Designing a minibinder against a MarR family regulator from Marvinbryantia

How does a small protein cover nonpolar side chains when charged and polar groups lie all around them? That is the problem posed by this site on a MarR family transcriptional regulator from Marvinbryantia. Leucine, phenylalanine and proline offer surface to bury, while the neighbouring lysine, arginine, aspartate and glutamine need either water or a suitable partner.

The target sequence is: MKVKLAYYISELRRDFVKECSRKLQEDDLTPGLLYPVLYIGRHPGCSPKELTEALHMDWGLSQRTLDRLVASHLISREKNPLDRRRFSLNLTKEGLQVFQKSHDIIVSWNEEKLALLTPQEQTCLESALKKMLGNGTV

The starting binder, 67 residues long, is: SSSVSPEEEEELVAELKRAAAEFEKEPTKERVRRALRAALKFPDSLFNRAYRYLAGNPAISDYFYGN

Here is the predicted structure of the unmutated complex.
């Protein structure tokens, strides 16, 4: 029924969060820290503004998240030598290892869920989700 | 320490470029992991440049990072 869509999304998200917490237990990472690490790994040298906008975060939350990642030695935040008004965000060596682990967790979770589906169901699911999110989200 | 001789730096760069080229020929999970491991061998002062070399490679970015 139509009411069940939000329930299914909530349950799948809960399952994903549980898997992340289980596999990242020793790294003391939560999903809230996961996506900023992934973004910086994909966009080395990005600014806090670019990250905040790309992840649709509240500015205050993003700054606290970045502060936490710096304190954990997973990222560096330095003034851009070509533009002293901006900060540049990069992974540390430890941050790269967390990035790889985080990427592998996502890929593994995706593969486990998609393995329950036929190739046709997978194609239909992707198409349906893209329609529901609109062209501006992908 | 955070420094290497010029000869050691040349070897690290060559290994990094070779690992990236191997991945470009046949993209596999093992080959991208080998490329990332090569970047981790650089001293801390050079690590960011080594990583940016890999992250700027379109084949690696498309395969591993989901571009």
């Amino acid at each position: 029924m139509k009411v069940k869509l939000a329930y299914y999304i909530s349950e799948l998200r809960r399952d994903f969060v549980k898997e992340c917490s289980r596999k990242l237990q020793e790294d003391d990472l939560t999903p809230g820290l996961l996506y900023p690490v992934l973004y910086i790994g994909r966009h080395p040298g990005c600014s806090p503004k670019e990250l905040t906008e790309a992840l649709h975060m509240d500015w205050g939350l993003s700054q606290r998240t970045l502060d936490r990642l710096v304190a954990s030695h997973l990222i560096s935040r330095e003034k851009n030598p070509l533009d002293r008004r901006r900060f540049s965000l990069n992974l540390t060596k430890e941050g790269l290892q967390v990035f790889q682990k985080s990427h592998d967790i996502i890929v593994s979770w995706n593969e486990e869920k998609l393995a329950l589906l036929t190739p046709q169901e997978q194609t239909c699911l992707e198409s349906a989700l893209k329609k529901m999110l609109g062209n501006g989200t992908v | 320490s955070s420094s290497v001789s010029p000869e050691e730096e040349e070897e690290l760069v060559a290994e990094l470029k070779r690992a990236a080229a191997e991945f470009e020929k046949e993209p596999t999970k093992e080959r991208v992991r080998r490329a990332l491991r090569a970047a981790l061998k650089f001293p801390d002062s050079l690590f960011n440049r080594a990583y940016r070399y890999l992250a700027g490679n379109p084949a690696i970015s498309d395969y591993f990072y989901g571009n």

Every structure and binding outcome described here is computed, and none is measured.

At the outset, the binder's second helix lies along the target helix that carries K93, L96, Q100 and D104. Its third helix reaches target G41, P44, N90 and the stretch from T92 to L96, and its fourth meets target R42, F99 and H103. Each variant makes one mutation in the working design, meaning the best binder so far, and is compared with it.

1. How does P to D at position 43 compare with the starting design in predicted affinity? Result: It falls far short. Binder P43 sits in the loop before the third helix and only grazes target K93, yet with aspartate the binder cannot be placed reliably. So slight a contact does not explain the loss. Proline may shape the loop so that binder F42 and D44 can engage that lysine. The starting design remains the working design.

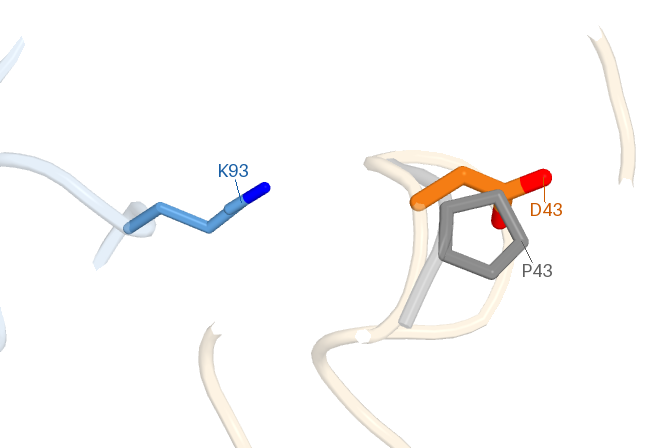
P to D at position 43 beside target K93, with the old side chain gray, the new one orange and the target residue blue. These views use one predicted model apiece and draw its polar contacts as dashes; a bond that most other predictions lack is treated as absent in the text.

2. What is the verdict on F to I at position 47? Result: Strongly unfavourable; predicted binding drops, and F47 stays. From the third helix, the phenylalanine rests against target T92, K93 and L96. Isoleucine yields no dependable model of the complex, perhaps because a shorter, branched side chain cannot cover the same surface as the ring.

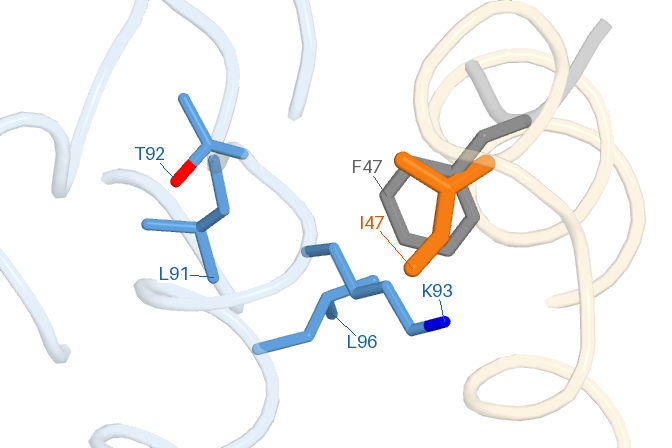
F to I at position 47, with target L91, T92, K93 and L96.

3. In which direction does L to Q at position 40 push binding? Result: Nowhere much, by prediction. Binder L40, in the second helix, touches target K93 and L96, and its backbone hydrogen-bonds to that lysine. Glutamine keeps this bond and the L96 contact, and trades packing against the lysine for a hydrogen bond to its backbone. The exchange seems roughly even, and L40 is retained.

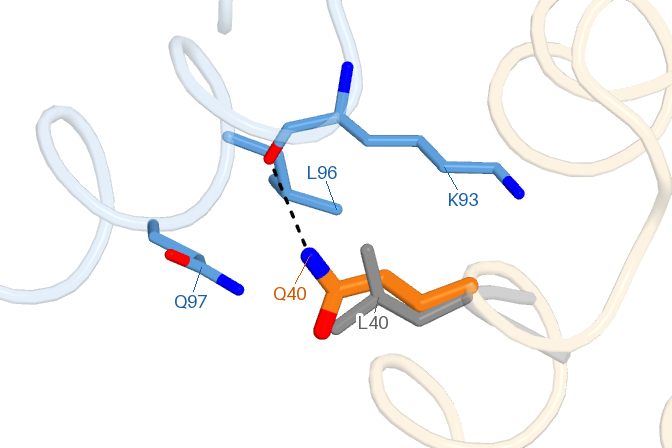
L to Q at position 40, with target K93, L96 and Q97.

4. Is F to Q at position 64 expected to keep, gain or lose binding? Result: It is likely to keep it. Binder F64, in the fourth helix, lies against target F99 and H103. Glutamine contacts target R42 and F99, with a hydrogen bond from its backbone to H103. These contacts may compensate for the missing ring. The working design keeps F64.

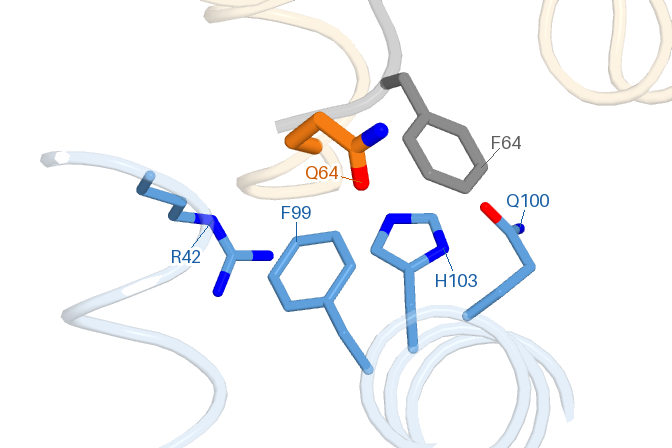
F to Q at position 64, with target R42, F99, Q100 and H103.

5. How does F to S at position 47 compare with the working design? Result: Its predicted affinity is far lower, and it is set aside. No convincing bound arrangement emerges. Small, polar serine presumably leaves bare the surface of target T92, K93 and L96 that phenylalanine covers.

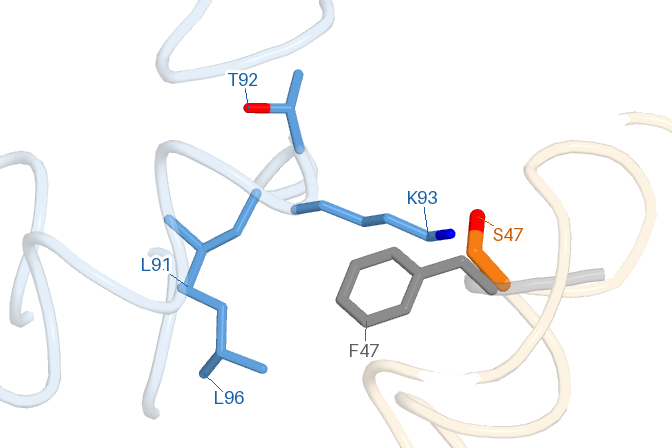
F to S at position 47, with the variant laid onto the earlier design's pose beside target L91, T92, K93 and L96.

6. What verdict does Y to F at position 51 receive? Result: Unfavourable; predicted binding goes down, so Y51 stays. This third-helix tyrosine contacts target G41, P44 and L96 and hydrogen-bonds to the G41 backbone. Phenylalanine keeps the packing and adds target L91, but lacks the hydroxyl for the bond. Binder F64 also loses contact with target H103. Either loss could contribute, and this variant cannot separate them.

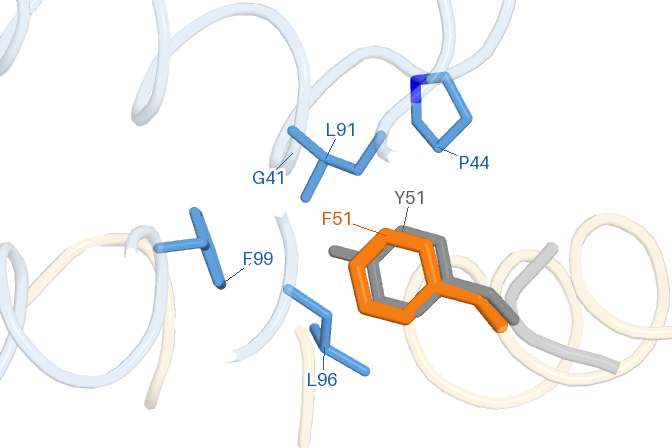
Y to F at position 51, with target G41, P44, L91, L96 and F99.

7. Which way does R to Q at position 52 move binding? Result: Predicted binding stays about level. Binder R52, in the third helix, leans on target P44 and hydrogen-bonds to target N90. Glutamine keeps only the proline contact, which suggests that the bond adds little. The mutation is not carried forward.

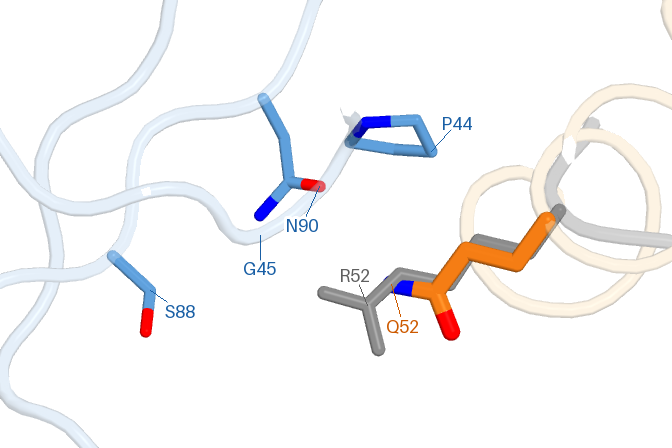
R to Q at position 52, with target P44, G45, S88 and N90.

8. Should F to M at position 47 keep, gain or lose binding? Result: It is expected to lose a great deal. Methionine is nonpolar and fairly large, yet no trustworthy interface is predicted once it replaces the ring against target T92, K93 and L96. Taken with isoleucine and serine, this suggests a need for a broad, rigid face as well as hydrophobicity. F47 stays.

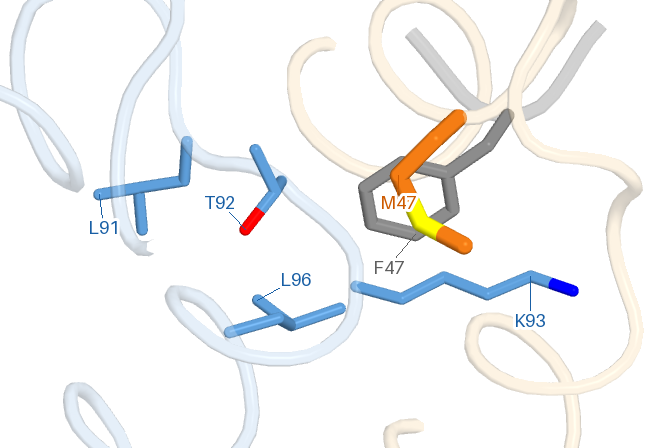
F to M at position 47, with target L91, T92, K93 and L96.

9. How does L to Y at position 40 measure up to the working design? Result: It falls far short in predicted affinity and is dropped. Leucine fits against target K93 and L96, whereas with tyrosine the binder's placement becomes uncertain. Since polar glutamine is tolerated here, the ring's bulk is a likelier cause than its hydroxyl.

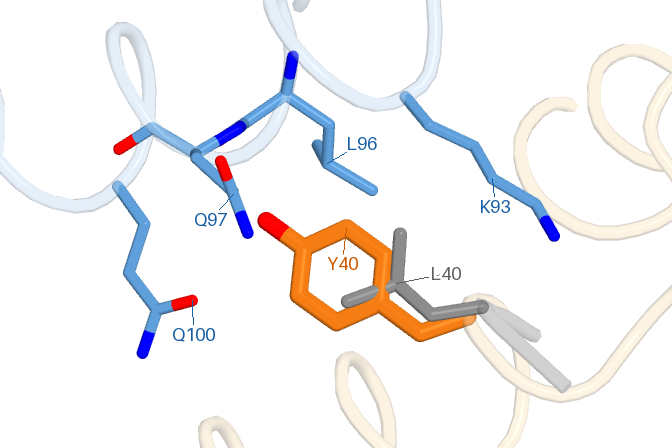
L to Y at position 40, with target K93, L96, Q97 and Q100.

10. What is the verdict on R to H at position 33? Result: Strongly favourable; predicted binding rises sharply. Binder R33, in the second helix, forms a salt bridge with target D104. Histidine hydrogen-bonds to that aspartate and also rests against target Q100. A compact ring may supply both contacts with less loss of freedom than a long arginine, whose salt bridge must compete with water. This variant becomes the working design.

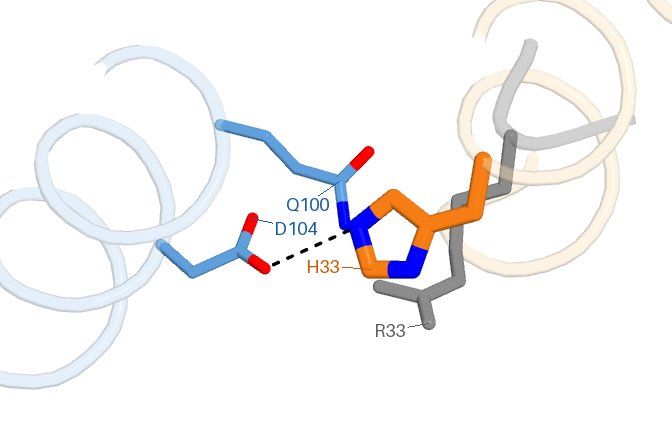
R to H at position 33, with target Q100 and D104.

11. In which direction does Y to W at position 51 push binding? Result: In the prediction, it hardly moves. Tryptophan, whose ring NH can donate a hydrogen bond, preserves the bond to the target G41 backbone and the contacts with G41, P44 and L96. It also reaches target F99, without evident benefit, so Y51 is retained.

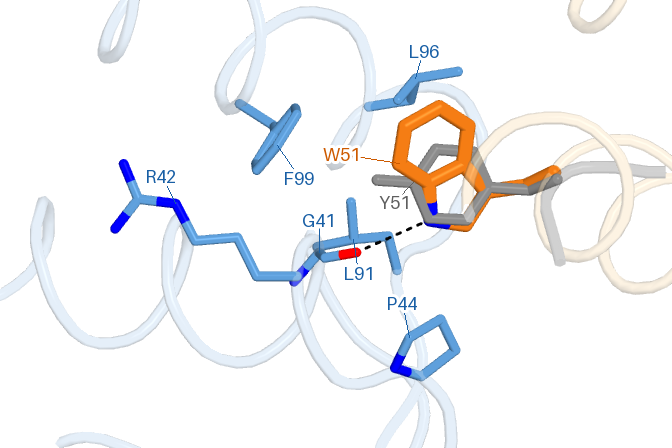
Y to W at position 51, with target G41, R42, P44, L91, L96 and F99.

12. With binder H33 in place, is R to Q at position 52 expected to keep, gain or lose binding? Result: It is likely to keep it. In this working design, the arginine already lacks its bond to target N90. Either side chain simply touches target P44, so the charge appears dispensable. R52 stays.

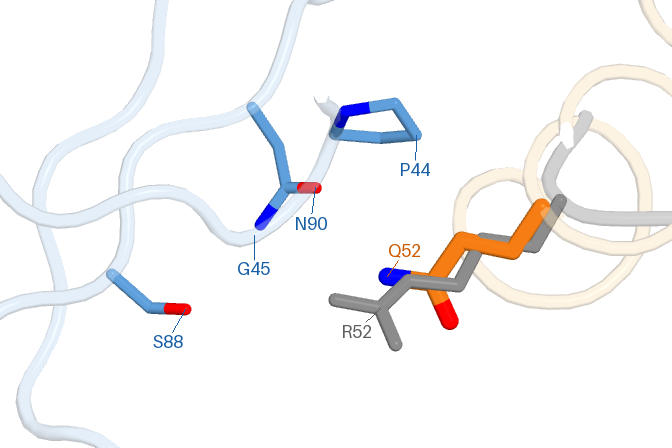
R to Q at position 52, with target P44, G45, S88 and N90.

13. How does Y to L at position 51 compare with the working design? Result: It matches it closely in predicted affinity and is not adopted. Leucine gives up both the bond and the packing with target G41, keeps P44 and L96, and adds L91. The hydrogen bond thus seems inessential here, which cautions against blaming the phenylalanine result on that bond alone, although that variant also lacks binder H33.

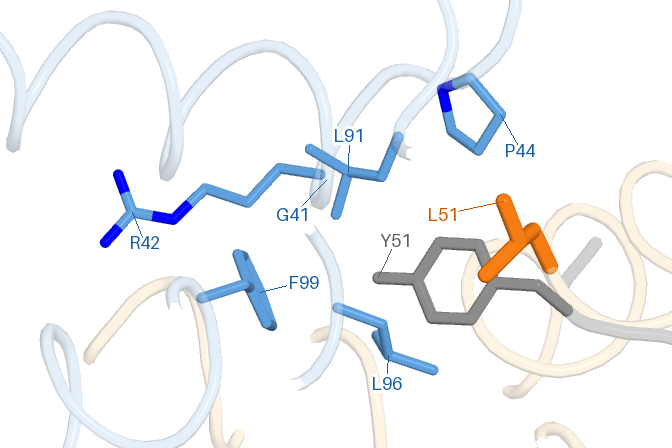
Y to L at position 51, with target G41, R42, P44, L91, L96 and F99.

14. What verdict does F to Y at position 64 receive? Result: Neutral; predicted binding is flat. Both residues lie against target F99 and H103 and bond through their backbone to target R42, so the added hydroxyl finds no evident partner. Elsewhere, binder R52 regains its bond to target N90, with no net gain. F64 is retained.

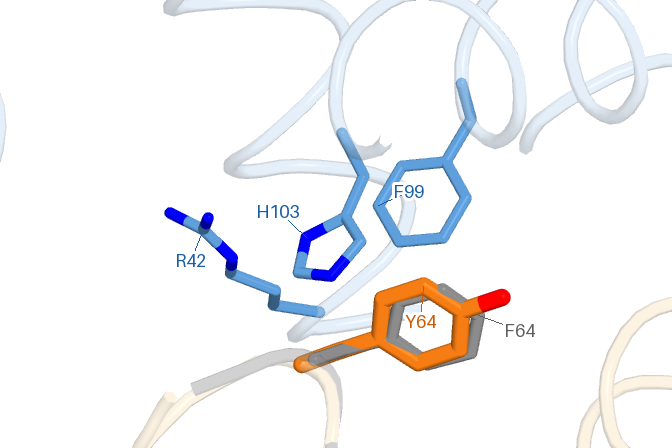
F to Y at position 64, with target R42, F99 and H103.

15. Which way does L to F at position 40 move binding? Result: Steeply downward, by prediction. Leucine now contacts target K93, L96 and Q97. Phenylalanine keeps K93, Q97 and the backbone hydrogen bond but loses L96, and a new bond from binder H33 to target Q100 does not rescue it. As with tyrosine, a rigid ring seems to fit this spot poorly. L40 stays.

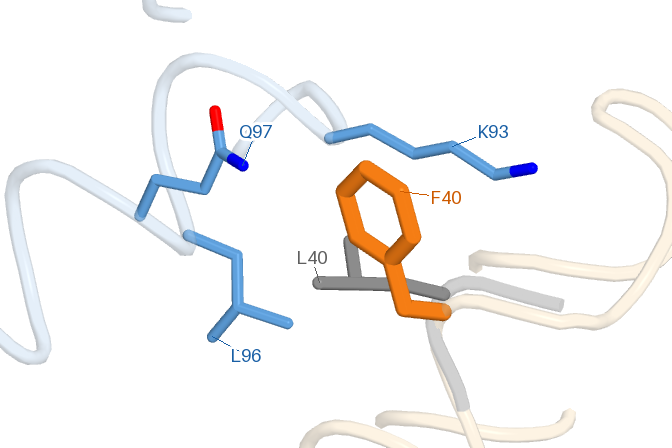
L to F at position 40, with target K93, L96 and Q97.

16. Should N to V at position 67 keep, gain or lose binding? Result: It is expected to gain. The asparagine, in the loop that ends the binder, has no lasting contact with the target. Valine settles against target H103 and I106, while binder Y65 loses its packing against target R42 and its hydrogen bond to target H43. The new nonpolar contact plausibly outweighs those losses. This variant, carrying H33 and V67, becomes the working design.

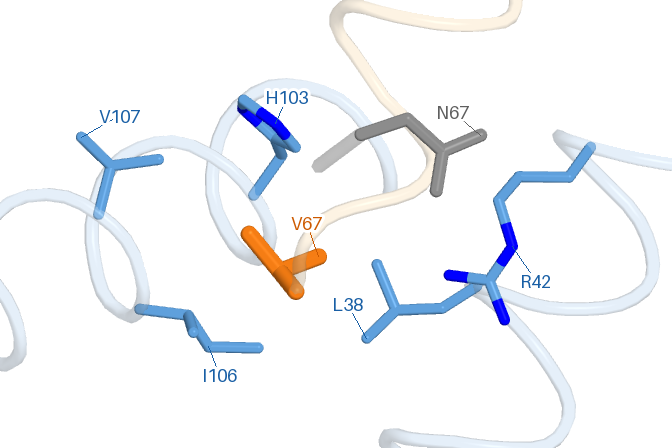
N to V at position 67, with the old binder laid onto the variant's pose beside target L38, R42, H103, I106 and V107.

17. With binder V67 in place, how does F to Y at position 64 compare with the working design? Result: The two are close in predicted affinity. Either ring contacts target R42, F99 and H103, and the hydroxyl again seems to add nothing. The backbone of binder Y63 loses a hydrogen bond to target H103 at little apparent cost. F64 stays.

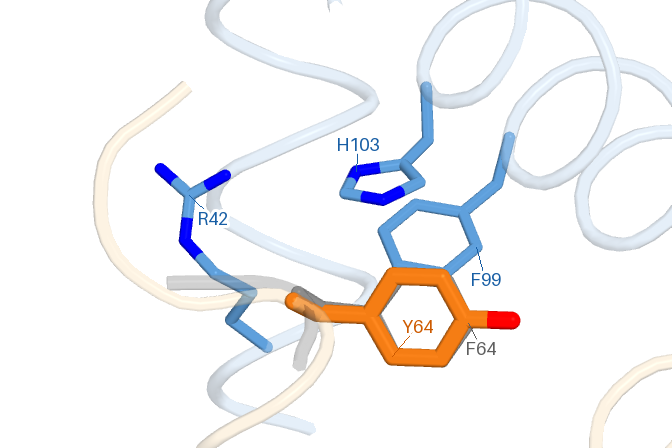
F to Y at position 64, with target R42, F99 and H103.

18. On the same working design, what is the verdict on Y to W at position 51? Result: Neutral; predicted binding is about the same. Tryptophan again keeps tyrosine's interactions with target G41, P44 and L96 and adds F99, while binder Y63 loses its backbone bond to target H103. The larger ring appears to be accommodated without advantage, and Y51 is retained.

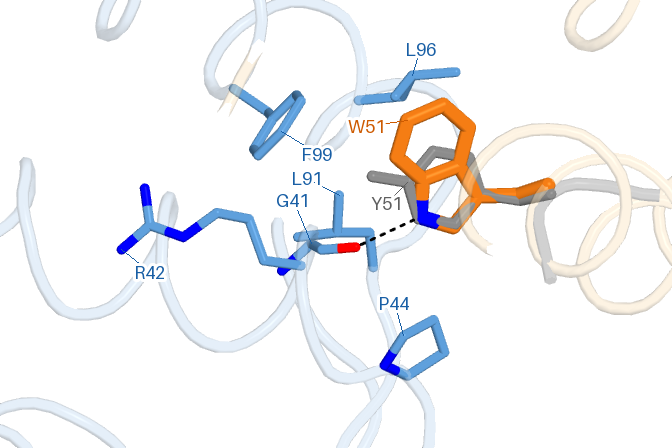
Y to W at position 51, with target G41, R42, P44, L91, L96 and F99.

The best design overall combines R to H at position 33 with N to V at position 67. Its interface is modelled with confidence, and it is predicted to bind far better than the start.

Its sequence is: SSSVSPEEEEELVAELKRAAAEFEKEPTKERVHRALRAALKFPDSLFNRAYRYLAGNPAISDYFYGV

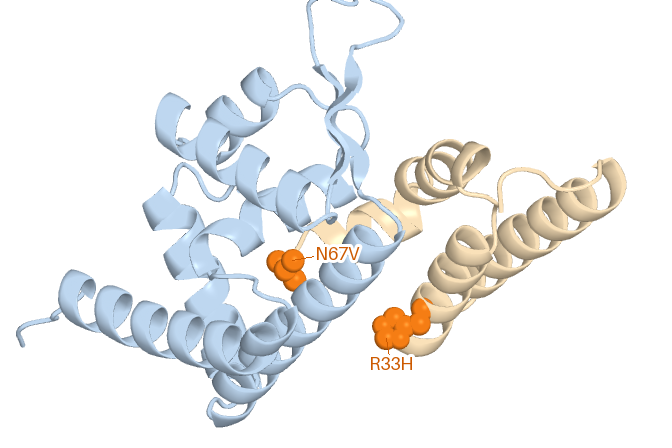
The whole final complex, with the target pale blue, the binder pale orange and the side chains that differ from the start as orange spheres.

What, then, does this target want from a binder? The predictions favour a closely fitted core around target K93 and L96, carried by binder F47 and L40. Position 47 appears to need its aromatic ring, while position 40 prefers a flexible, medium-sized side chain, leucine or glutamine. Toward the edges, they favour histidine at position 33, against target Q100 and D104, and a small nonpolar valine at position 67, against target H103 and I106.

Other binder positions allow more choice: tyrosine, tryptophan or leucine at 51, arginine or glutamine at 52, and phenylalanine, tyrosine or glutamine at 64. The predictions argue strongly against isoleucine, serine or methionine at 47, phenylalanine or tyrosine at 40, and aspartate in place of the loop proline at 43, and less strongly against phenylalanine at 51.